Side-chain swaps in a minibinder against bacterial acetylglutamate kinase

The site on bacterial acetylglutamate kinase posed a problem of mixed chemistry. Its largely helical surface set leucines, valines and alanines among charged side chains, so a binder had to cover nonpolar patches without stranding a charge away from water or a partner.

Target sequence: MLWSNDLDEAVRKAQVLVEALNWIRRFRGKYVVIKLGGSTLEDRDAINKFLTDVIFMETVGMHPVIVHGGGKAINKAVEAAGIESRWVQGRRYTDPETLQIATDVLAHEICSSLVQEIERQGAQAIGLHFDSENSLIAEKLILKDDSGNPIDLGAVGQVSRVNCDLIKEKCRSGLIPIIPSVGLDENGNRYNINADTAAAAVARDLEVEKLVFLSDVSGIYLDPNDPETLQSHLTIGRVRELIADGTISSGMIPKVEAALEALDVGVHKVHIVDGRKPHTVLLEIYSNTGIGTEIVQ

Starting minibinder, 82 residues: SEEKEKYRRILLRAAAILLKILKDWVDETKEKYKNGEITEKEKKKIIQILKIPGYLLMKELYDEAGGDNDEEEWEKAKVIFQ

Co-folded model of the target and the binder:
């Protein structure tokens, strides 16, 4: 019998169902960080199915933690407020008014809606941010121009420390932590943080079993026109070779570089999966092959 | 015991969530058929590939929880997939 791609996917789904008890037992008590971003944030149906997967993980004894950004929602809110954006080296300059809008969207629009949906599905979640219990300790991000002079980005930050005891406490209580990419410095000042680097910092400090980037890319293909060339497992070295020889397209490079940066800071396994298809996190976590790309040292 | 009953409830809740996920995959398959992306033969085969292991997983979760593995009760539970 000749197999189509849809039949192959059905077999992979069936394999997860057959082996589920073994995976449930293996992953009890393990932490997983999932970075929710890209076009998935725009698709309510995809988000709801992703949250079902996360609720399953918590139900069976894993400790899932969600980190998210806010990209297009922040852009829309800033534009609606009549603020003209200023861009410095590809980053939005973040004055106090822009910061207030960005952190409100992250914490009180996106994070709140994720908590509400988890609760609607019968589970428990908690947002961990400046208006609740802050888990990301931030410091101001200072970039330099070609002459070595500091560039002021305003209230743009990077993670200096993660309050892992807080996150672990919530997980062990049966809550699913939702962490918007905003943090506080030691003085209580807010900073907008890159969501990929925030997810990597949380994943490193929790020593997670897996870090998963749930985005609008499926993974790494040797030939983007041939679905059978999807690479299930790659090393950092192989990924760098594929970047250098042009196999990895310009559209994929930002996500691949985020994965490599996470591995460089000490995360052991990084997965890239397509968040547009239903229940892809479940399929990636609870199988050896998965449906995306795993990158390791 | 109280710990055994707690574990049983966890497994039954996990089974219920997996059934919801299975339903989503079945619904996706039906939609692909309606859109002309797959044939009726492919649709039927994919649904069969998903339903049989889904049933077996539910039976194993029920058995692990120390429950009754009466096939009549499992046949009634399969109605969710119809």
């Amino acid at each position: 019998m000749l197999w189509s791609n849809d039949l192959d996917e059905a077999v992979r789904k069936a394999q997860v169902l057959v082996e589920a008890l073994n995976w449930i037992r293996r992953f009890r008590g393990k932490y997983v960080v999932i970075k929710l971003g890209g076009s998935t944030l725009e698709d309510r149906d995809a988000i709801n199915k992703f949250l079902t997967d996360v609720i399953f993980m918590e139900t069976v004894g894993m400790h899932p933690v969600i980190v998210h950004g806010g990209g297009k929602a922040i852009n829309k809110a800033v534009e609606a407020a009549g603020i003209e954006s200023r861009w410095v080296q590809g980053r939005r300059y973040t004055d106090p008014e822009t910061l207030q809008i960005a952190t409100d969207v992250l914490a009180h629009e996106i994070c709140s809606s994720l908590v509400q949906e988890i609760e609607r599905q019968g589970a428990q979640a908690i947002g961990l941010h400046f208006d609740s219990e802050n888990s990301l300790i931030a410091e101001k991000l200072i970039l330099k121009d070609d002459s070595g002079n500091p560039i002021d980005l305003g209230a743009v930050g990077q993670v200096s420390r993660v309050n892992c005891d807080l996150i672990k406490e919530k997980c062990r209580s049966g809550l699913i932590p939702i962490i918007p990419s905003v943090g506080l410095d030691e003085n209580g000042n807010r900073y907008n943080i890159n969501a990929d680097t925030a997810a990597a910092a949380v994943a490193r400090d929790l020593e997670v079993e897996k870090l998963v980037f749930l985005s609008d890319v499926s993974g790494i293909y040797l030939d983007p026109n041939d679905p059978e060339t999807l690479q299930s497992h790659l090393t950092i070295g192989r990924v760098r070779e594929l970047i250098a020889d042009g196999t990895i397209s310009s559209g994929m490079i930002p996500k691949v570089e985020a994965a490599l940066e996470a591995l460089d800071v000490g995360v052991h396994k990084v997965h890239i999966v397509d968040g547009r298809k239903p229940h892809t996190v479940l399929l990636e976590i609870y199988s050896n092959t998965g449906i995306g790309t795993e990158i390791v040292q | 015991s109280e710990e055994k009953e707690k574990y049983r409830r966890i497994l039954l809740r996990a089974a219920a969530i997996l059934l919801k996920i299975l339903k989503d995959w079945v619904d996706e398959t039906k939609e692909k058929y309606k859109n002309g992306e797959i044939t009726e033969k492919e649709k039927k085969k994919i649904i069969q590939i998903l339903k049989i292991p889904g049933y077996l997983l539910m039976k194993e979760l029920y058995d692990e929880a120390g429950g009754d593995n009466d096939e009549e009760e499992w046949e009634k539970a399969k109605v969710i997939f119809q």

All structures and binding outcomes here were computed, and none was measured. Each mutant was built from and compared with the best design up to that point, called the reference. Swap positions always refer to the binder.

For the mutant with W to K at position 25 and E to Q at position 64, predicted affinity declined sharply. W25, on the binder's first helix, had lain against target K13, L17, H279, L282 and L283, while E64, on the second helix, had formed a salt bridge with target R25. The mutant could not be placed reliably. Putting a charge where a broad aromatic ring had met leucines was a plausible cause, though the loss of the acid may have contributed.

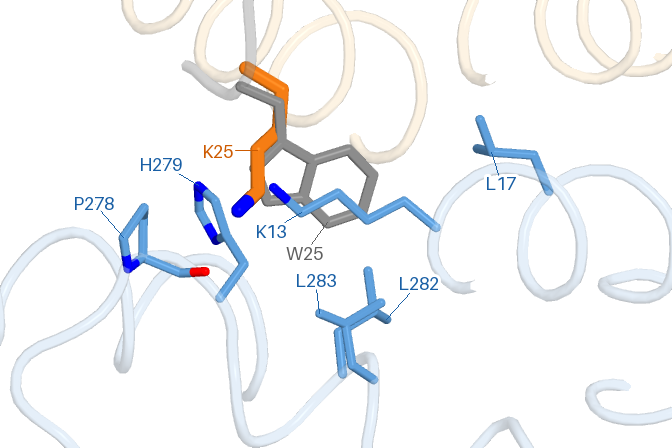
W to K at position 25, laid onto the reference pose, with the old side chain gray, the new one orange, and target K13, L17, P278, H279, L282 and L283 blue. Each close-up shows one of several predicted models, with close polar atoms joined by dashes; the text counts only contacts that most of the models share.

The binder bearing I to L at position 21 and W to D at position 25 was predicted to stick less well than the reference. Binder I21 had touched target T52, H279 and L282, sharing part of the tryptophan's patch. No dependable bound structure emerged. A short, charged aspartate seemed a poorer substitute than leucine, but the swaps were not tested separately.

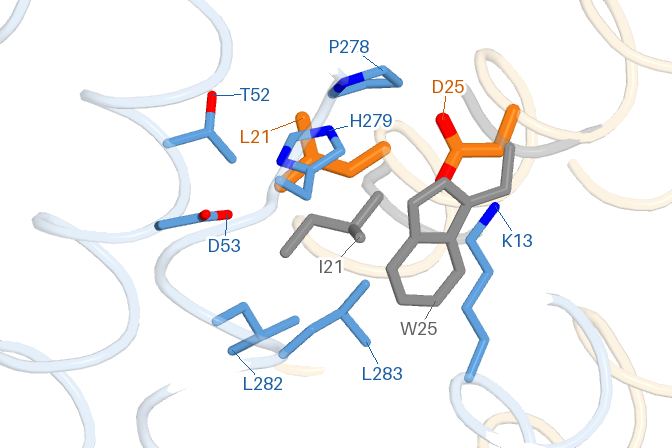
W to D at position 25 and I to L at position 21, laid onto the reference pose near target T52, H279, L282 and L283.

As for I to R at position 46, the modelled binder ended up binding about as well as before. The arginine kept isoleucine's contacts with target D6, L7 and A10 and added a salt bridge to D6. However, binder I38 lost its contact with that aspartate, and binder E42 its hydrogen bond to target S4. Gain and losses may have cancelled, and the swap was not kept.

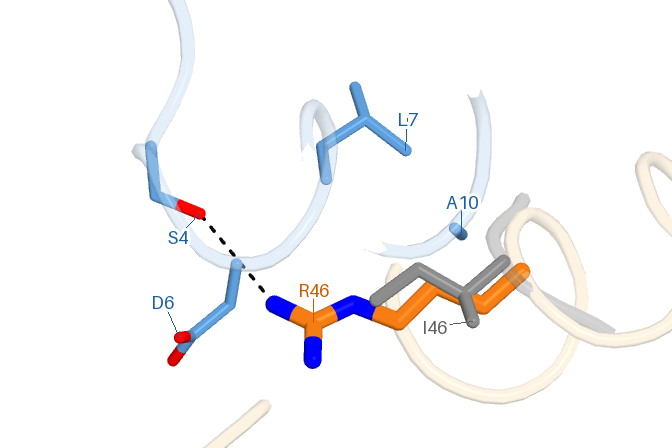
I to R at position 46, with target S4, D6, L7 and A10.

With L to A at position 57 and E to M at position 64, predicted affinity held steady. On the second helix, the alanine still reached target L17 but no longer A20, and the methionine gave up the bridge to target R25 without finding a stable partner. Binder L22 and P53 also left target L17. Neither the leucine nor the bridge appeared essential, and the starting design remained the reference.

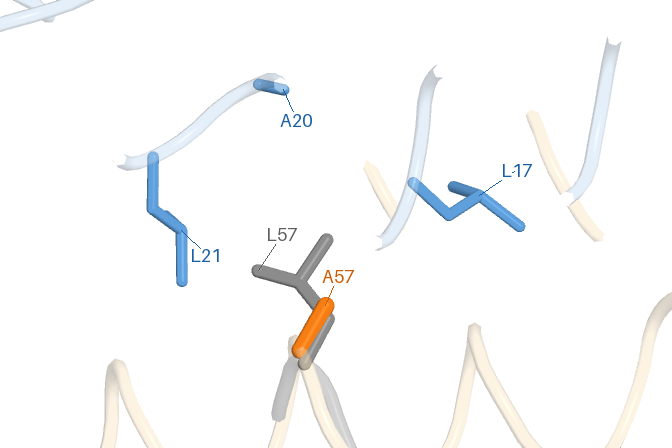
L to A at position 57, with target L17, A20 and L21.

The mutant carrying L to F at position 18 and D to P at position 24 was expected to hold the target more weakly and was set aside. Binder L18 had only grazed target F56, whereas D24 had rested on target K49 and hydrogen-bonded to H279. The new arrangement was uncertain. Proline could have disrupted the first helix as well as that bond, and phenylalanine could have crowded the interface.

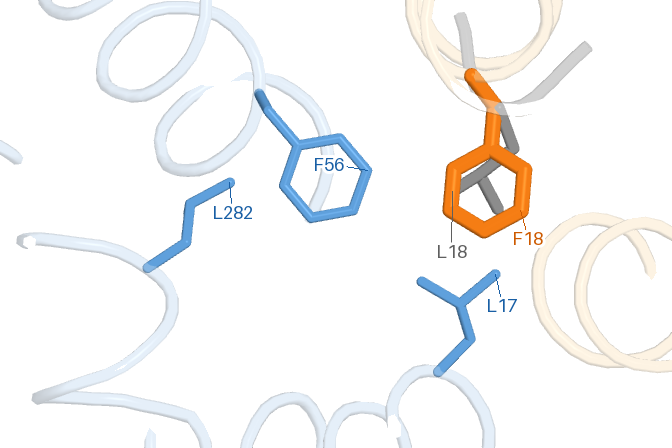
L to F at position 18, with target L17, F56 and L282.

After E to K at position 60, the binder ended up with better predicted binding and became the reference. The glutamate, on the second helix, had leaned on target L21, which the lysine hardly reached. That change did not explain the gain, although reversing the charge may have suited surroundings that included target E19.

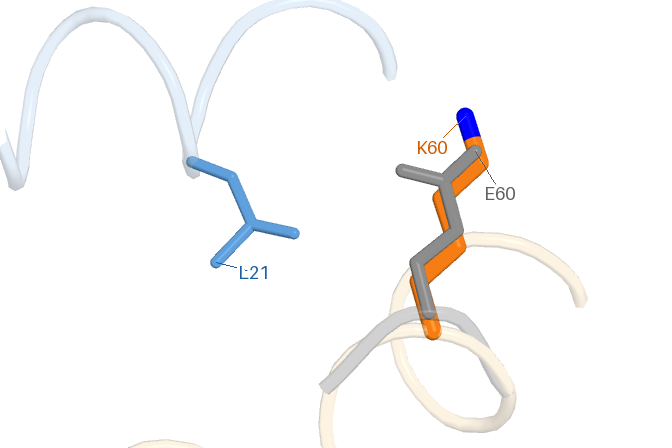
E to K at position 60, with target L21.

For the mutant combining R to N at position 13, D to Y at position 24, I to D at position 46 and L to Q at position 50, computed affinity fell steeply. Binder R13 had contacted target T59 and hydrogen-bonded to the G122 backbone, and binder D24 had engaged target K49 and H279. Binder I46 and L50 had together covered target D6, L7, A10 and K13. An aspartate beside target D6 may have been repelled, but with no trustworthy structure and both helices altered, no single swap could be blamed. None was kept.

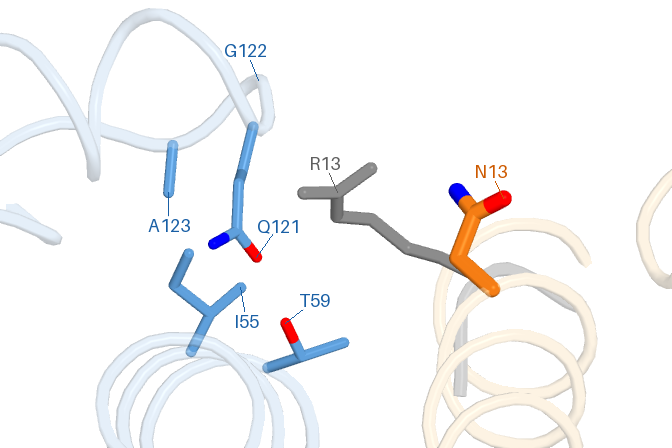
R to N at position 13, laid onto the reference pose near target I55, T59, Q121 and G122.

The binder bearing D to Q at position 24, W to I at position 25, I to H at position 38 and K to F at position 60 was predicted to stick far less well and was dropped. In the reference, binder W25 supplemented its packing with a hydrogen bond to the backbone of target P278, binder D24 bonded to target H279, and the binder's loop residue I38 touched target D6. The mutant's placement was unresolved. Isoleucine, though nonpolar, lacked tryptophan's breadth and hydrogen-bond donor, one possible cause among several.

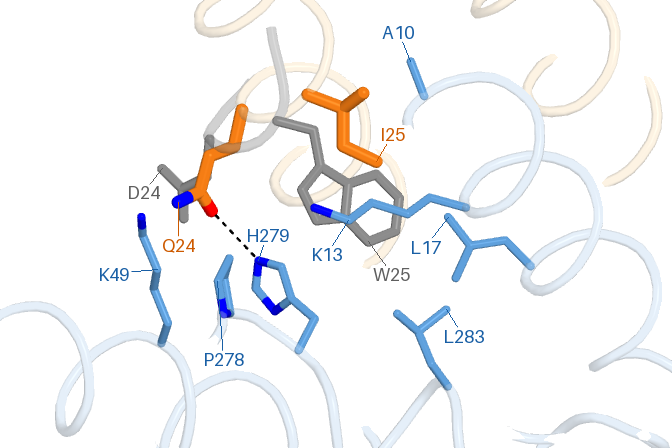
W to I at position 25 and D to Q at position 24, with target K13, L17, K49, P278 and H279.

As for L to I at position 22, the binder bound better in the prediction, and the swap was carried forward. Both side chains met target L17 from the first helix, and binder I10 gained contact with target T59. The different branching may have adjusted how the helix sat, but the local contacts offered no clear explanation.

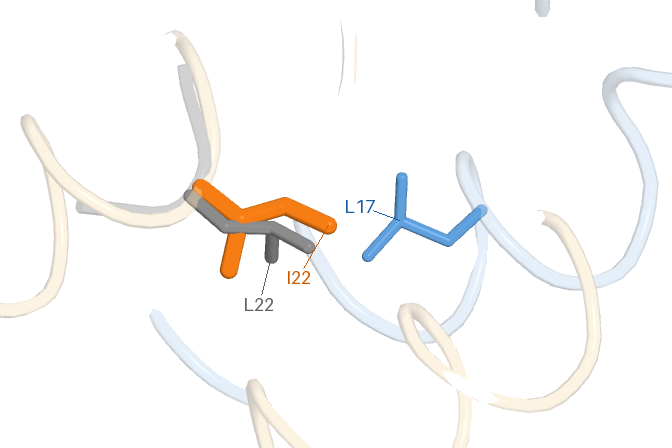
L to I at position 22, with target L17.

For P to G at position 53, predicted affinity improved, giving a new reference. The proline had pressed against target A14 and L17, which glycine only brushed. Elsewhere, binder I21 gained contact with target L282, binder L56 with target V18, and binder L57 with target A20. Proline cannot donate a helical backbone hydrogen bond, so removing it from the middle of the second helix probably let the surrounding residues settle better.

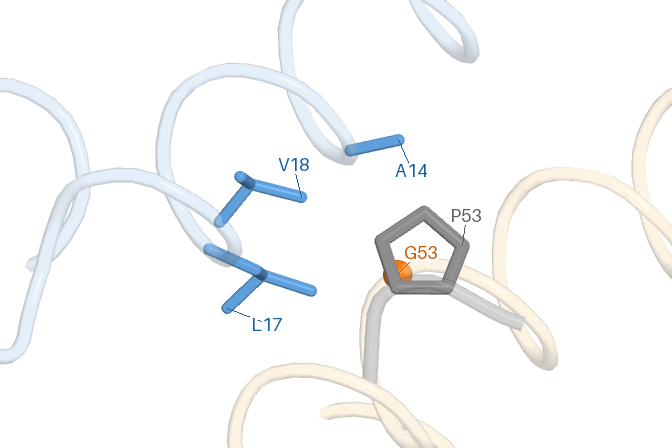
P to G at position 53, with target A14, L17 and V18.

The mutant with Y to E at position 7 and I to A at position 22 was predicted to stick about as well as the reference and was not adopted. The tyrosine had scarcely met target R28, whereas glutamate formed a salt bridge with it, and the alanine still touched target L17. Binder L18 gained target A20 and L282, and binder L57 traded target L17 for L21. Binder I10 lost target T59, and binder R13 its bond to target G122, perhaps offsetting the gains.

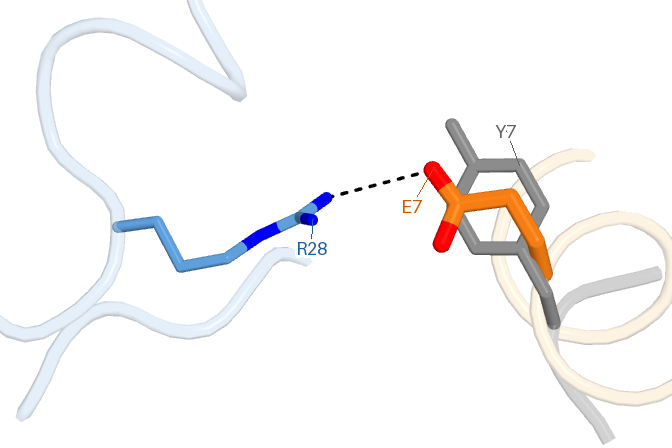
Y to E at position 7, with target R28.

With I to A at position 22 and L to A at position 57, the modelled binder ended up binding better, and both swaps were kept. Binder A22 only skimmed target L17, while A57 retained that residue and released target A20. Binder L18 now reached target L17, and binder L61 and E64 reached target L21, although binder I10 left target T59 and binder K60 lost a hydrogen bond it had acquired to the target V18 backbone. Each alanine had appeared in a neutral mutant, so the gain may have depended on trimming both around target L17.

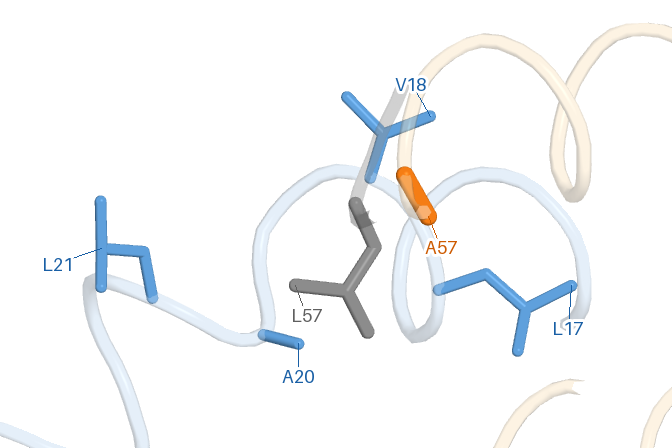
L to A at position 57, with target L17, V18, A20 and L21.

For the mutant combining K to E at position 45, L to A at position 61, E to M at position 64 and G to V at position 67, computed affinity rose, and all four entered the reference. Binder K45 had touched target M1 and L7, while glutamate merely grazed L7. The alanine largely withdrew from target L21, and the methionine lay against it without the former bridge to target R25. Position 67, in a loop, had no lasting contact before or after. Binder L18 gained target A20, L21 and L282, suggesting a closer nonpolar fit that could not be credited to any one swap.

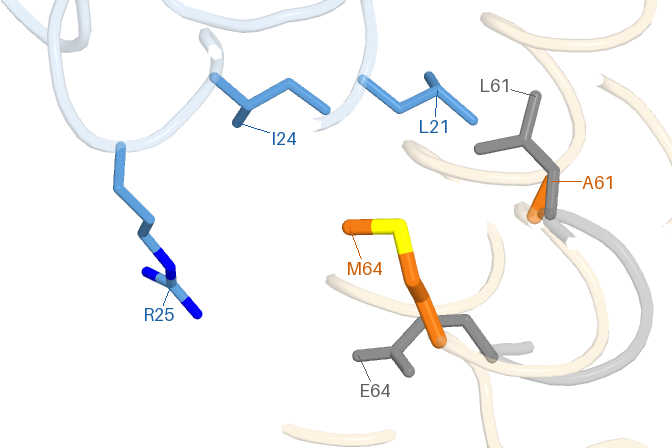
E to M at position 64 and L to A at position 61, with target L21, I24 and R25.

The binder bearing K to Y at position 32 and K to I at position 60 was expected to stick less well, so the reference stood. Binder K32 had formed salt bridges with target D6 and E9, whereas tyrosine found no consistent partner. In this reference, binder K60 hydrogen-bonded to target N22 and the V18 backbone, and isoleucine preserved only the packing against V18. Binder A22, I38 and I46 also lost contacts. Removing either lysine's polar interactions could have accounted for the decline.

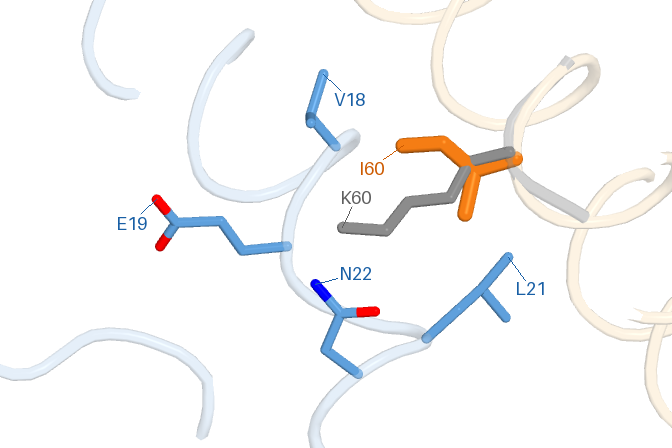
K to I at position 60, with target V18, E19, L21 and N22.

As for E to D at position 28, I to Q at position 46, I to E at position 49 and L to I at position 50, predicted binding ended up about the same, and the swaps were not retained. The shorter acid at 28 stayed against target P278 but lost its bridge to K13. Binder Q46 and E49 preserved the contacts with target D6, L7, A10 and V11, presumably through their methylene groups. Binder L50 had rested on target K13, which isoleucine touched only lightly. Binder K32 lost its bridge to target D6 and approached the like charge of target K13. The contacts did not show why these losses were tolerated.

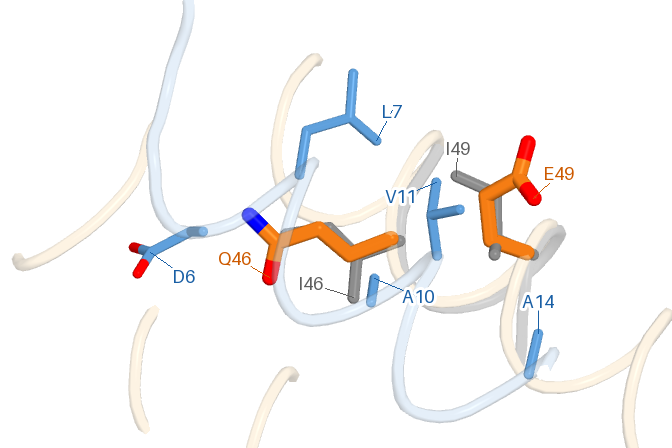
I to E at position 49 and I to Q at position 46, with target D6, L7, A10, V11 and A14.

For K to W at position 60, predicted affinity declined, and lysine stayed. The tryptophan lay on target L21, abandoning the lysine's interactions with target V18 and N22, while binder M64 lost its own contact with target L21. The ring seemed to have displaced a neighbour at the cost of hydrogen bonds.

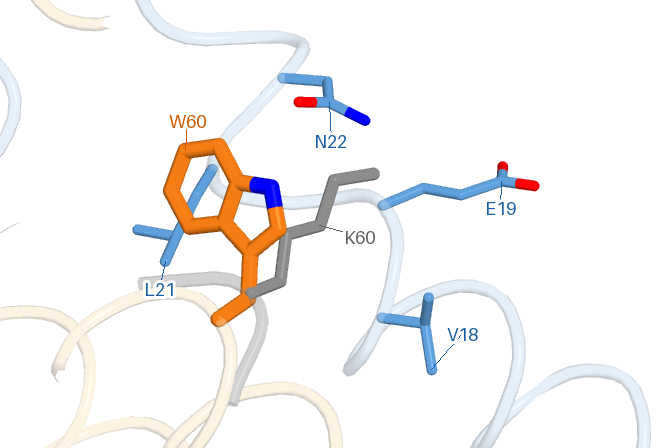
K to W at position 60, with target V18, E19, L21 and N22.

The best design overall differed from the start in carrying A22, E45, G53, A57, K60, A61, M64 and V67. Its interface was modelled with confidence, and its predicted binding was far better than that of the starting design.

Final sequence: SEEKEKYRRILLRAAAILLKIAKDWVDETKEKYKNGEITEKEKKEIIQILKIGGYLAMKKAYDMAGVDNDEEEWEKAKVIFQ

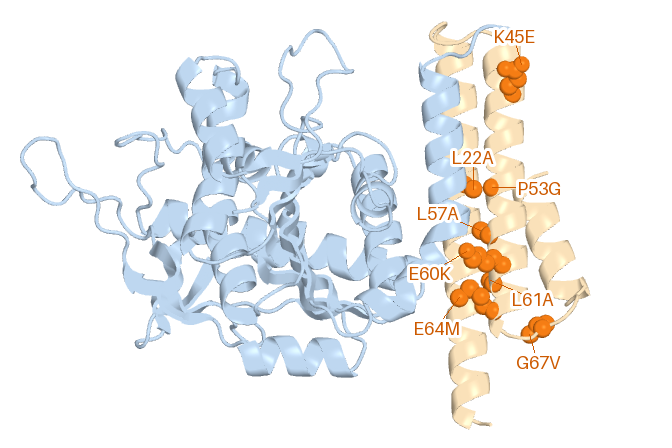
The whole final complex, with the target pale blue, the binder pale orange, and side chains that differ from the start as orange spheres.

The predictions favored a nonpolar face on the binder's first helix, with I17 against target I55, F56 and T59, L18 against target L17, A20, L21, F56 and L282, and I21 against target T52, H279 and L282. Beside them, binder W25 spanned target K13, L17, P278, H279 and L283. Every mutant lacking that tryptophan fared worse, though each carried other swaps. Polar residues bordered this face, pairing binder D24 with target H279, binder E28 with target K13, and binder K32 with target D6 and E9.

Along the target helix from A14 to N22, the predictions favored small side chains at binder positions 22, 53 and 57, lysine at 60 and, as part of a combined change, alanine at 61 with methionine at 64. Positions 46 and 49 tolerated polar side chains long enough to keep their packing, and mutants adding salt bridges at 7 or 46 brought no net predicted gain. The changes to avoid were proline within the contacting helices, glutamate or a large nonpolar residue at 60, and smaller or charged replacements for the tryptophan at 25.